Biochemist: The target is the DNA-directed DNA polymerase of Mycoplasma struthionis, possibly just one domain of it.

Target sequence: MPSDLTILTKEIDKMLLLNNEIDKKAIENNNFFRSSNVEFALQDALLKKQSKAILIKKIKEQVDLGNPIIKIFSQINNIFIQAKKIAILKNYYSNEDISKKLNMHIYRLSLFIDFVKKTSIAKINELIKKMTEIDIDFKRGYISEEILLNKVTLELIK

Starting minibinder: SSKENLELFELILEFFKSLGGNNEEVEKLLKKFEKKFKSLPEPSEEQVIDFAESFFEALYKKKKQ

The two are predicted to dock like this:
């Protein structure tokens, strides 16, 4: 029991560190009106499981407005990492406590909770693994940014 | 519906084309896959996704070279 809580706390700390790094880089790179509006639209489409066509259109909107592909990828990846983190925390904490721990508005937390229920933790884990593989291929120079975004988009609509 | 699935296919291909730029080999591959897709009778959404994945895999091989 104590070792289980210690292991869980370490996993949560690792996930919080990773999420904080991704969020910080995305915010610091661009503080434009277009970034906030199109970021919410894409995240909303993902969390609400809107149609595949809407999802593609929201990704294309960010590309057309000049948002860097790496930032678009970071937004998408962060959604799945946050969803996994929330799925774990739900086993131990109330929604109000999770909202405070993650500094996340209670409404947005509810979107993540609904997303986890509709998608399953197994599918979320699969998507995180796929996004990690794509990221590694890109950082090693095996694929271009354009191929990265196309692979990510395909994994999202599958 | 078959119409919605055709529209989804066209949206996917337009998105991939917009990312690929002005590459003649990409355009040739696009035309080949568009011809194959339009020969399909009443494609399902799953067939649209499978076909788009096949196109992307072909594109990835060419870009990697």
């Amino acid at each position: 029991m104590p070792s289980d809580l210690t292991i869980l706390t370490k996993e949560i700390d690792k996930m919080l560190l990773l999420n904080n790094e991704i969020d910080k880089k995305a915010i610091e790179n661009n503080n434009f009106f277009r970034s906030s509006n199109v970021e919410f639209a894409l995240q909303d489409a993902l969390l609400k499981k809107q149609s595949k066509a809407i999802l593609i259109k929201k990704i294309k909107e960010q590309v057309d407005l000049g948002n860097p592909i790496i930032k678009i990828f970071s937004q998408i990846n962060n959604i799945f990492i946050q969803a996994k983190k929330i799925a774990i925390l739900k086993n131990y904490y109330s929604n109000e406590d999770i909202s405070k721990k993650l500094n996340m508005h209670i409404y947005r937390l509810s979107l993540f909770i609904d997303f986890v229920k509709k998608t399953s933790i197994a599918k979320i884990n699969e998507l995180i693994k796929k996004m990690t593989e794509i990221d590694i291929d890109f950082k090693r120079g095996y694929i271009s940014e354009e191929i990265l975004l196309n692979k990510v988009t395909l994994e999202l609509i599958k | 519906s078959s119409k919605e699935n055709l529209e989804l296919f066209e949206l996917i291909l337009e998105f991939f084309k917009s990312l690929g730029g002005n590459n003649e080999e990409v355009e040739k591959l696009l035309k080949k896959f568009e011809k194959k897709f339009k020969s399909l009778p009443e494609p399902s959404e799953e067939q649209v996704i499978d076909f788009a994945e096949s196109f992307f895999e072909a594109l990835y091989k060419k870009k990697k070279q």

Structural biologist: All structures and binding effects here are computational predictions, with no experimental measurements behind them.

Biochemist: In the first round, is the binder substitution S2V neutral for binding?

Structural biologist: Yes, it is predicted to be neutral. Position 2 lies at the start of the binder's first helix, where neither serine nor valine keeps in touch with the target. The starting design remains the running best.

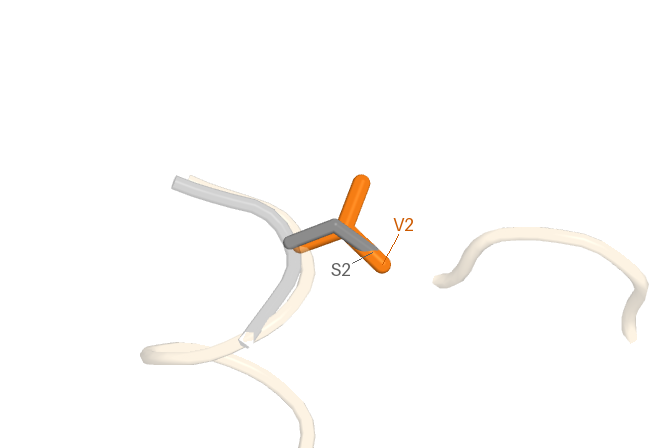
S2V, with no target residue near enough to draw; close-ups show the old side chain in gray, the new one in orange and target residues in blue. The close-ups each come from a single predicted structure, whose polar contacts are dashed; some don't hold up in repeat predictions, and the text doesn't count them.

Biochemist: What happens to binding when the binder carries F15L+G20A+L59N?

Structural biologist: It probably improves, and this becomes the running best. In helix 1, leucine 15 keeps the phenylalanine's contacts with target I56, I59, K60 and T153 but gives up L149. Nearby, binder E14 meets target K60, binder S18 hydrogen-bonds to target D64, and binder L19 reaches target I69. Position 20 and, in helix 3, position 59 make no steady contact before or after. A less bulky residue 15 may let the helix settle differently, but the three substitutions arrive together, so none can take the credit.

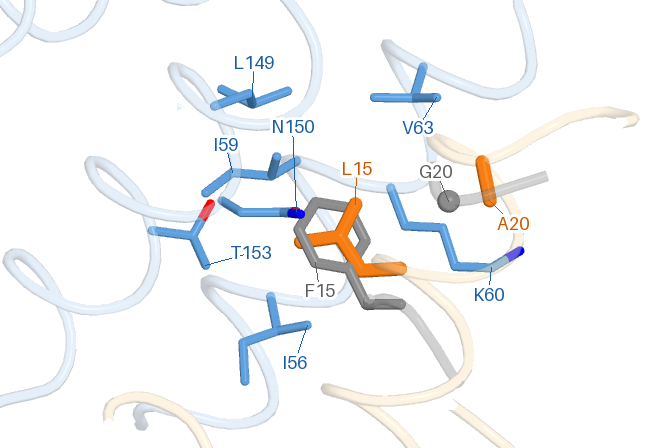
F15L and G20A, shown with target residues including I56, I59, K60, L149 and T153.

Biochemist: Would you classify binding with I12V as increased, decreased or unchanged?

Structural biologist: Greatly increased, by the prediction, so we carry it forward. In helix 1, the isoleucine touches target I157, whereas valine, one carbon smaller, rests against I56 and T153. Binder E7, L15 and F16 gain contacts with target A53, V63 and T153, respectively. I infer that the shorter branch seats the helix more snugly, outweighing losses that include the salt bridge from binder E53 to target K158.

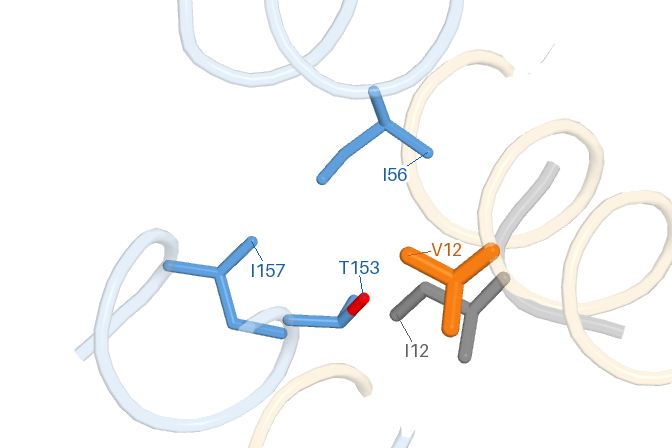
I12V with target I56, T153 and I157.

Biochemist: In which direction does N59L push binding?

Structural biologist: Sharply downward in the prediction, so asparagine stays. In the running best, N59 now hydrogen-bonds to target E146 and N150. Leucine cannot do that and finds no steady partner. Binder E7, V12 and L15 also lose their newly gained contacts, and salt bridges forming elsewhere don't compensate. This polar patch seems to call for a polar side chain.

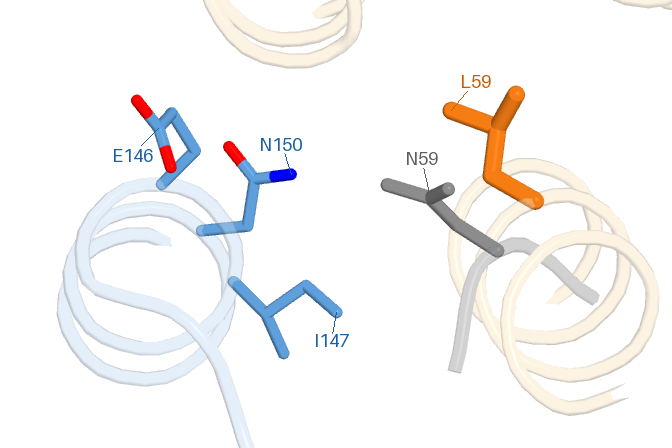
N59L with target E146, I147 and N150.

Biochemist: What is the expected outcome of E45P?

Structural biologist: Probably much diminished binding, and we drop it. E45, near the start of helix 3, forms a salt bridge with target K52, while proline has no charge and makes no lasting contact. Several helix 1 contacts go too. The missing bridge is a plausible cause, though proline's constraint on the backbone could also contribute.

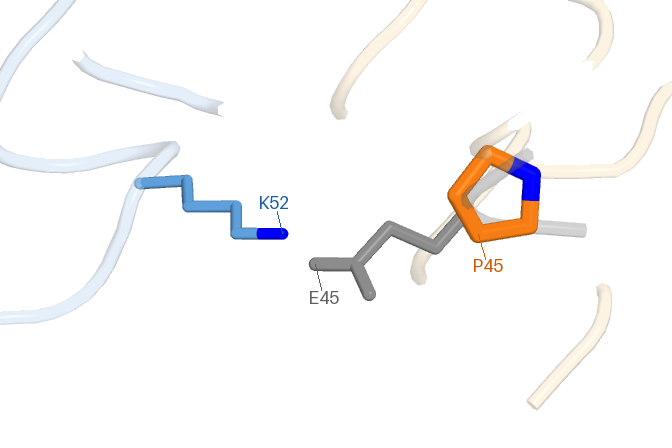
E45P with target K52.

Biochemist: Is E14A likely to strengthen binding?

Structural biologist: Yes, the prediction is plainly better, making this the running best. Both side chains lie against target K60 from helix 1, so the contacts don't explain the gain. The glutamate makes no salt bridge with that lysine, and alanine may simply favor the helix more.

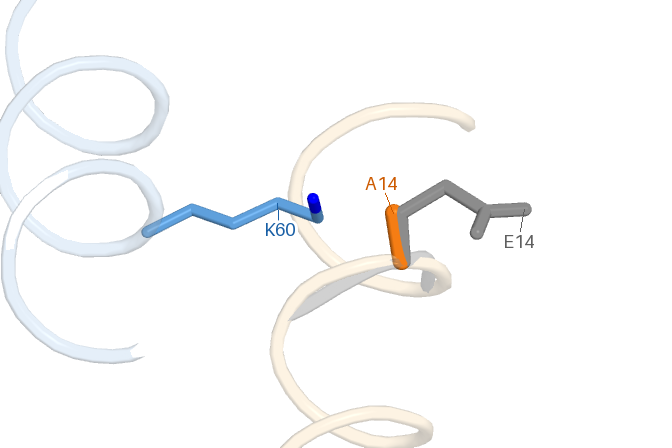
E14A with target K60.

Biochemist: Is A20V a neutral change?

Structural biologist: No, it is predicted to be strongly detrimental, and alanine stays. Either residue only grazes target E146, but with valine, binder N59 loses its hydrogen bonds to target E146 and N150, and binder K63 leaves target I147. Extra bulk here in helix 1 may disturb how helix 3 meets the target.

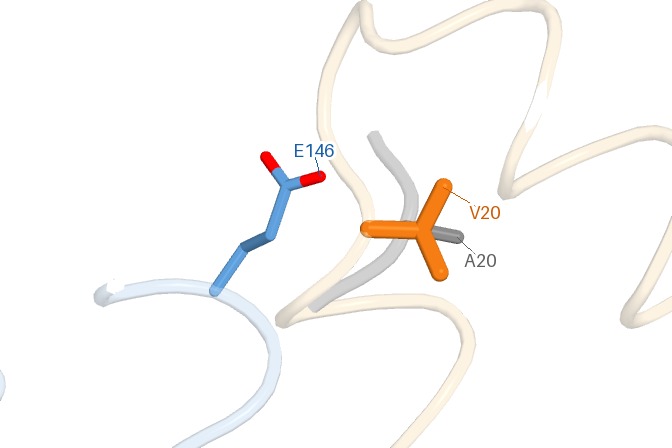
A20V with target E146.

Biochemist: What happens to binding with A14K?

Structural biologist: It probably stays level, so we keep A14. Lysine touches target K60 as alanine does, despite the like charges. Binder L15 loses target V63 and binder S18 loses its bond to target D64, at no evident cost. Position 14 apparently doesn't need to complement the charge of K60.

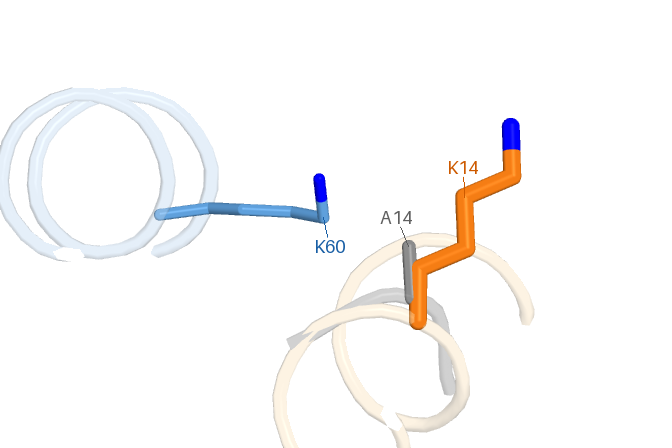
A14K with target K60.

Biochemist: How would you classify binding with K31E+K35R+K64Q?

Structural biologist: Unchanged in the prediction, and the running best stands. Positions 31 and 35, in helix 2, stay clear of the target before and after. At the end of helix 3, glutamine 64 hydrogen-bonds to the backbone of target Y142, where lysine had no steady contact, yet the set brings no net benefit.

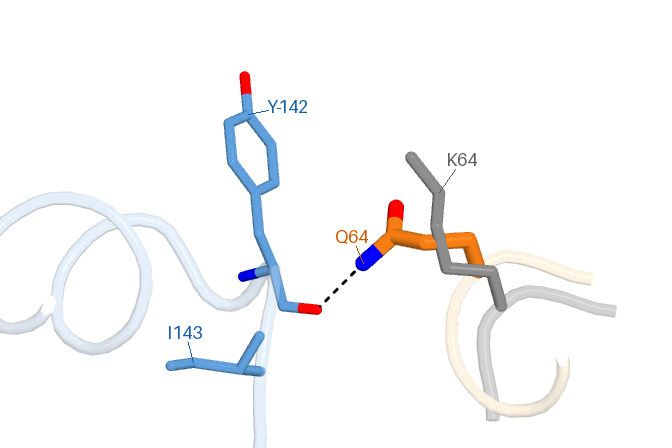
K64Q with target Y142 and I143.

Biochemist: Which way does A20K push binding?

Structural biologist: Far downward, as modelled, so it is discarded. You might expect lysine to pair with target E146, but it loses even alanine's glancing contact. Binder L8, V12 and L15 also part from target A53, T153 and V63, respectively. As with valine, a larger side chain seems hard to accommodate.

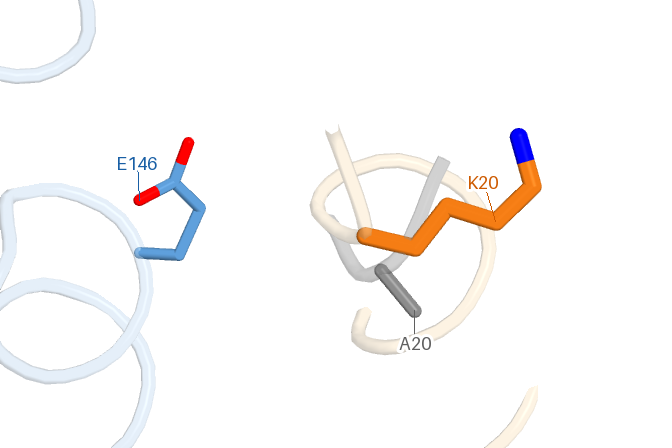
A20K with target E146.

Biochemist: And what is the expected outcome of A20Y?

Structural biologist: Probably diminished binding, though less severely than with valine or lysine, and we still keep alanine. Tyrosine leans on target E146 and hydrogen-bonds to its backbone and to target N150. However, binder N59 loses its own bond to E146, and binder V12 and L15 lose contacts. The new bonds may repay only part of the cost of the bulk.

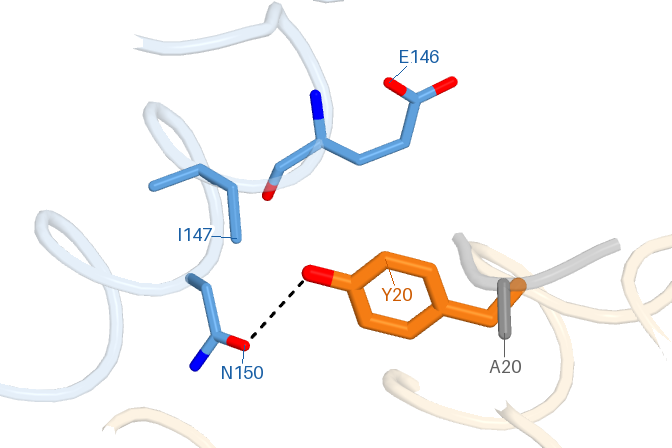
A20Y with target E146, I147 and N150.

Biochemist: Is L19I likely to strengthen binding?

Structural biologist: No, it is probably neutral, and leucine stays. From helix 1, leucine reaches target V63, I69 and L149. Isoleucine keeps L149 and trades the others for E146, while binder V12 loses target T153 and binder L15 loses target V63. Either hydrophobic shape appears to serve, and those losses are evidently not always costly.

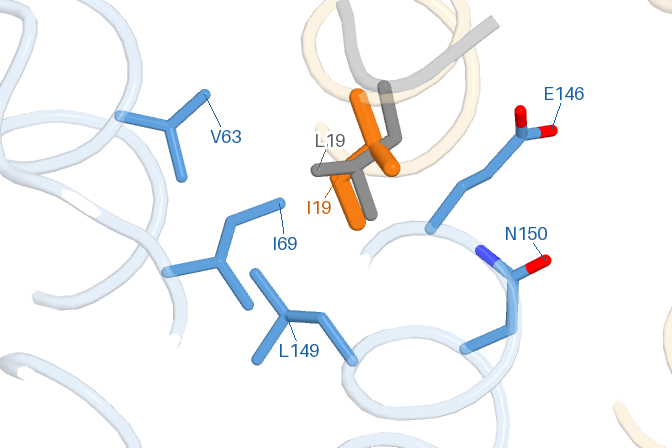
L19I with target V63, I69, E146, L149 and N150.

Biochemist: Is A52V neutral for binding?

Structural biologist: No, the model makes it detrimental, so we leave it out. Alanine in helix 3 just brushes target L154 and I157. Valine makes fuller contact with both, which sounds attractive for a hydrophobic patch, but binder L15 comes away from target T153. I suspect the extra bulk props the surfaces apart.

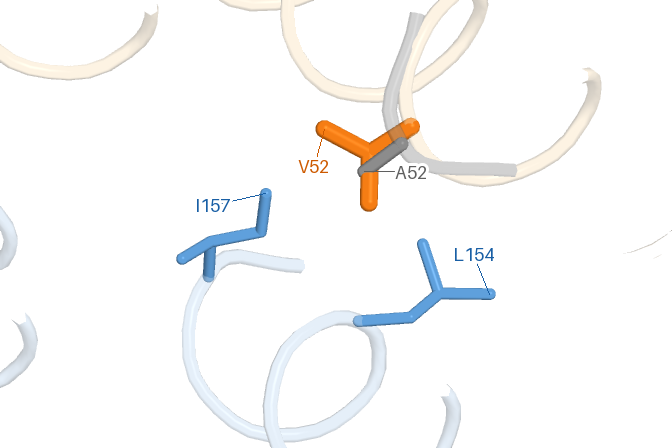
A52V with target L154 and I157.

Biochemist: What happens when the binder carries E53K?

Structural biologist: Binding probably stays level, and the running best keeps E53. Both residues rest against target L154 from helix 3, presumably through their carbon chains. The glutamate's salt bridge to target K158 is already absent from the running best, which may be why reversing the charge matters so little.

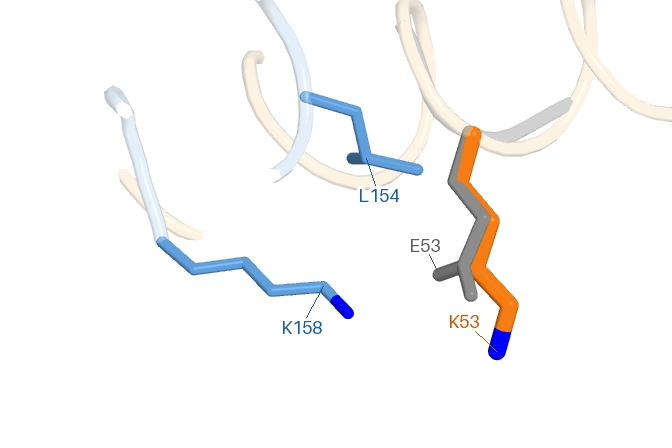
E53K with target L154 and K158.

Biochemist: With A14 now in place, how would you classify binding with N59L?

Structural biologist: Greatly decreased in the prediction, so N59 is retained. Leucine preserves the asparagine's contact with target I147 but loses the hydrogen bonds to E146 and N150. Nothing else changes noticeably, which strengthens the inference that those bonds are what counts.

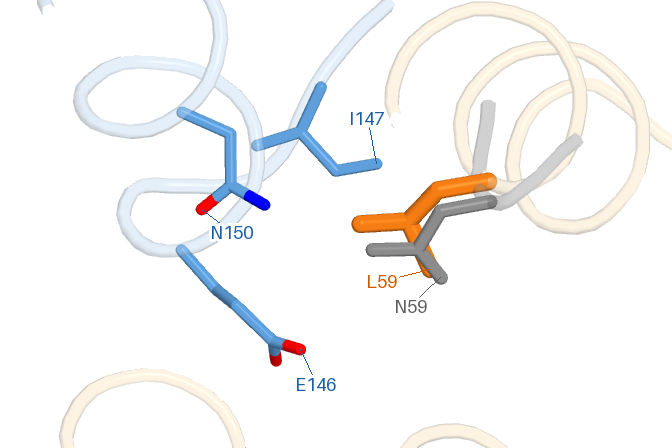
N59L with target E146, I147 and N150.

Biochemist: In which direction does A52M move binding?

Structural biologist: Steeply downward in the model, and alanine stays. Methionine presses against target L154 but no longer brushes I157. Binder L8 loses target A53, and binder V12 and F16 both lose target T153, although binder E53 regains its bridge to target K158. Together with valine, this suggests little spare room at position 52.

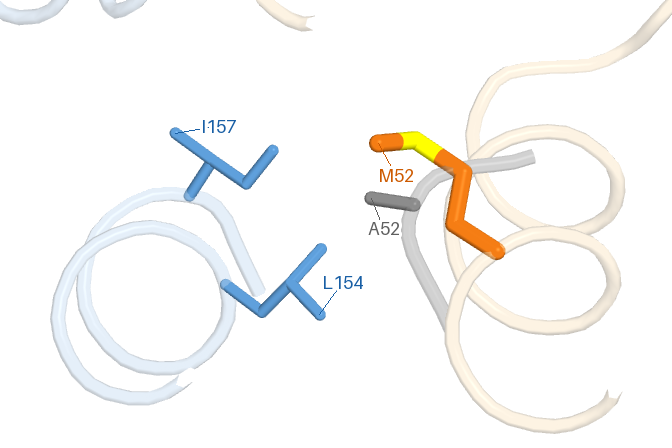
A52M with target L154 and I157.

Biochemist: What outcome is expected from S18A?

Structural biologist: Probably unchanged binding, so we keep serine. Its hydrogen bond from helix 1 to target D64 disappears, and alanine only skims target K60 and V63. Binder L15 also loses V63. Unlike the bonds from N59, this one looks dispensable, perhaps because water can replace it.

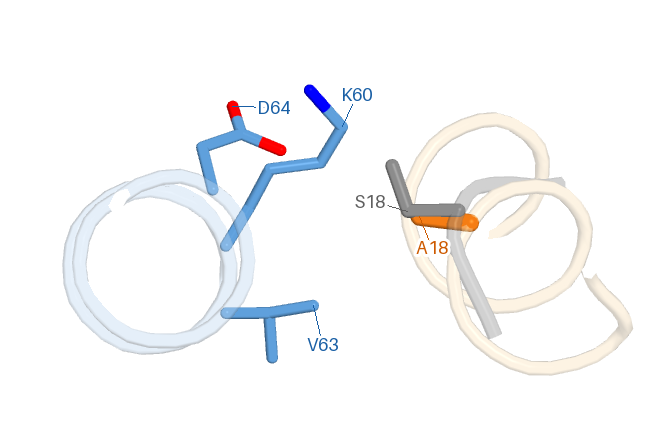
S18A with target K60, V63 and D64.

Biochemist: Which design is best overall?

Structural biologist: The one carrying I12V+E14A+F15L+G20A+L59N. Its interface is confidently modelled, and its predicted binding is far better than that of the starting design.

Final sequence: SSKENLELFELVLALFKSLAGNNEEVEKLLKKFEKKFKSLPEPSEEQVIDFAESFFEANYKKKKQ

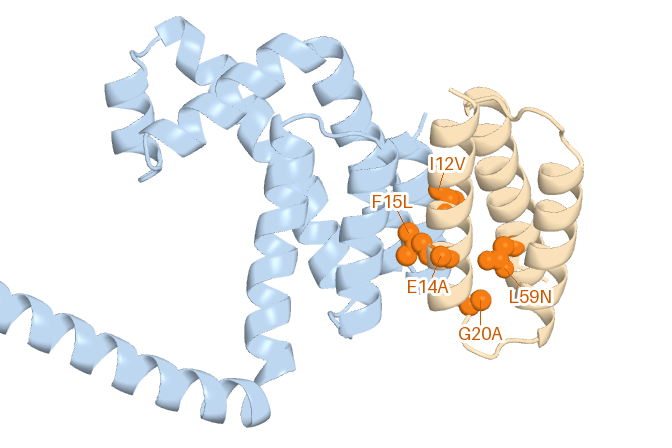
The whole final complex, with the target in pale blue, the binder in pale orange and side chains that differ from the start as orange spheres.

Biochemist: So what does this target want from a binder?

Structural biologist: The predictions favor a hydrophobic face of moderate bulk on helix 1. Binder L8, L11, V12, L15, F16 and L19 cover the target surface around A53, I56, V63, L149 and T153. Valine is much preferred to isoleucine at 12, while 19 takes leucine or isoleucine. At 14, alanine beats glutamate, and lysine does about as well as alanine.

On helix 3, they favor asparagine at 59, bonding to target E146 and N150, and glutamate at 45, paired with target K52. Binder I49, F56, Y60 and K63 add contacts with target I157, K151, I143 and I147, though no substitution tests them. Helix 2, the charge at 53 and the hydrogen bond at 18 appear to matter little.

The predictions argue against leucine at 59, proline at 45, and anything larger than alanine at 20 or 52. At those last two positions, even side chains that add contacts lower predicted binding, so the favored choice is to keep them small.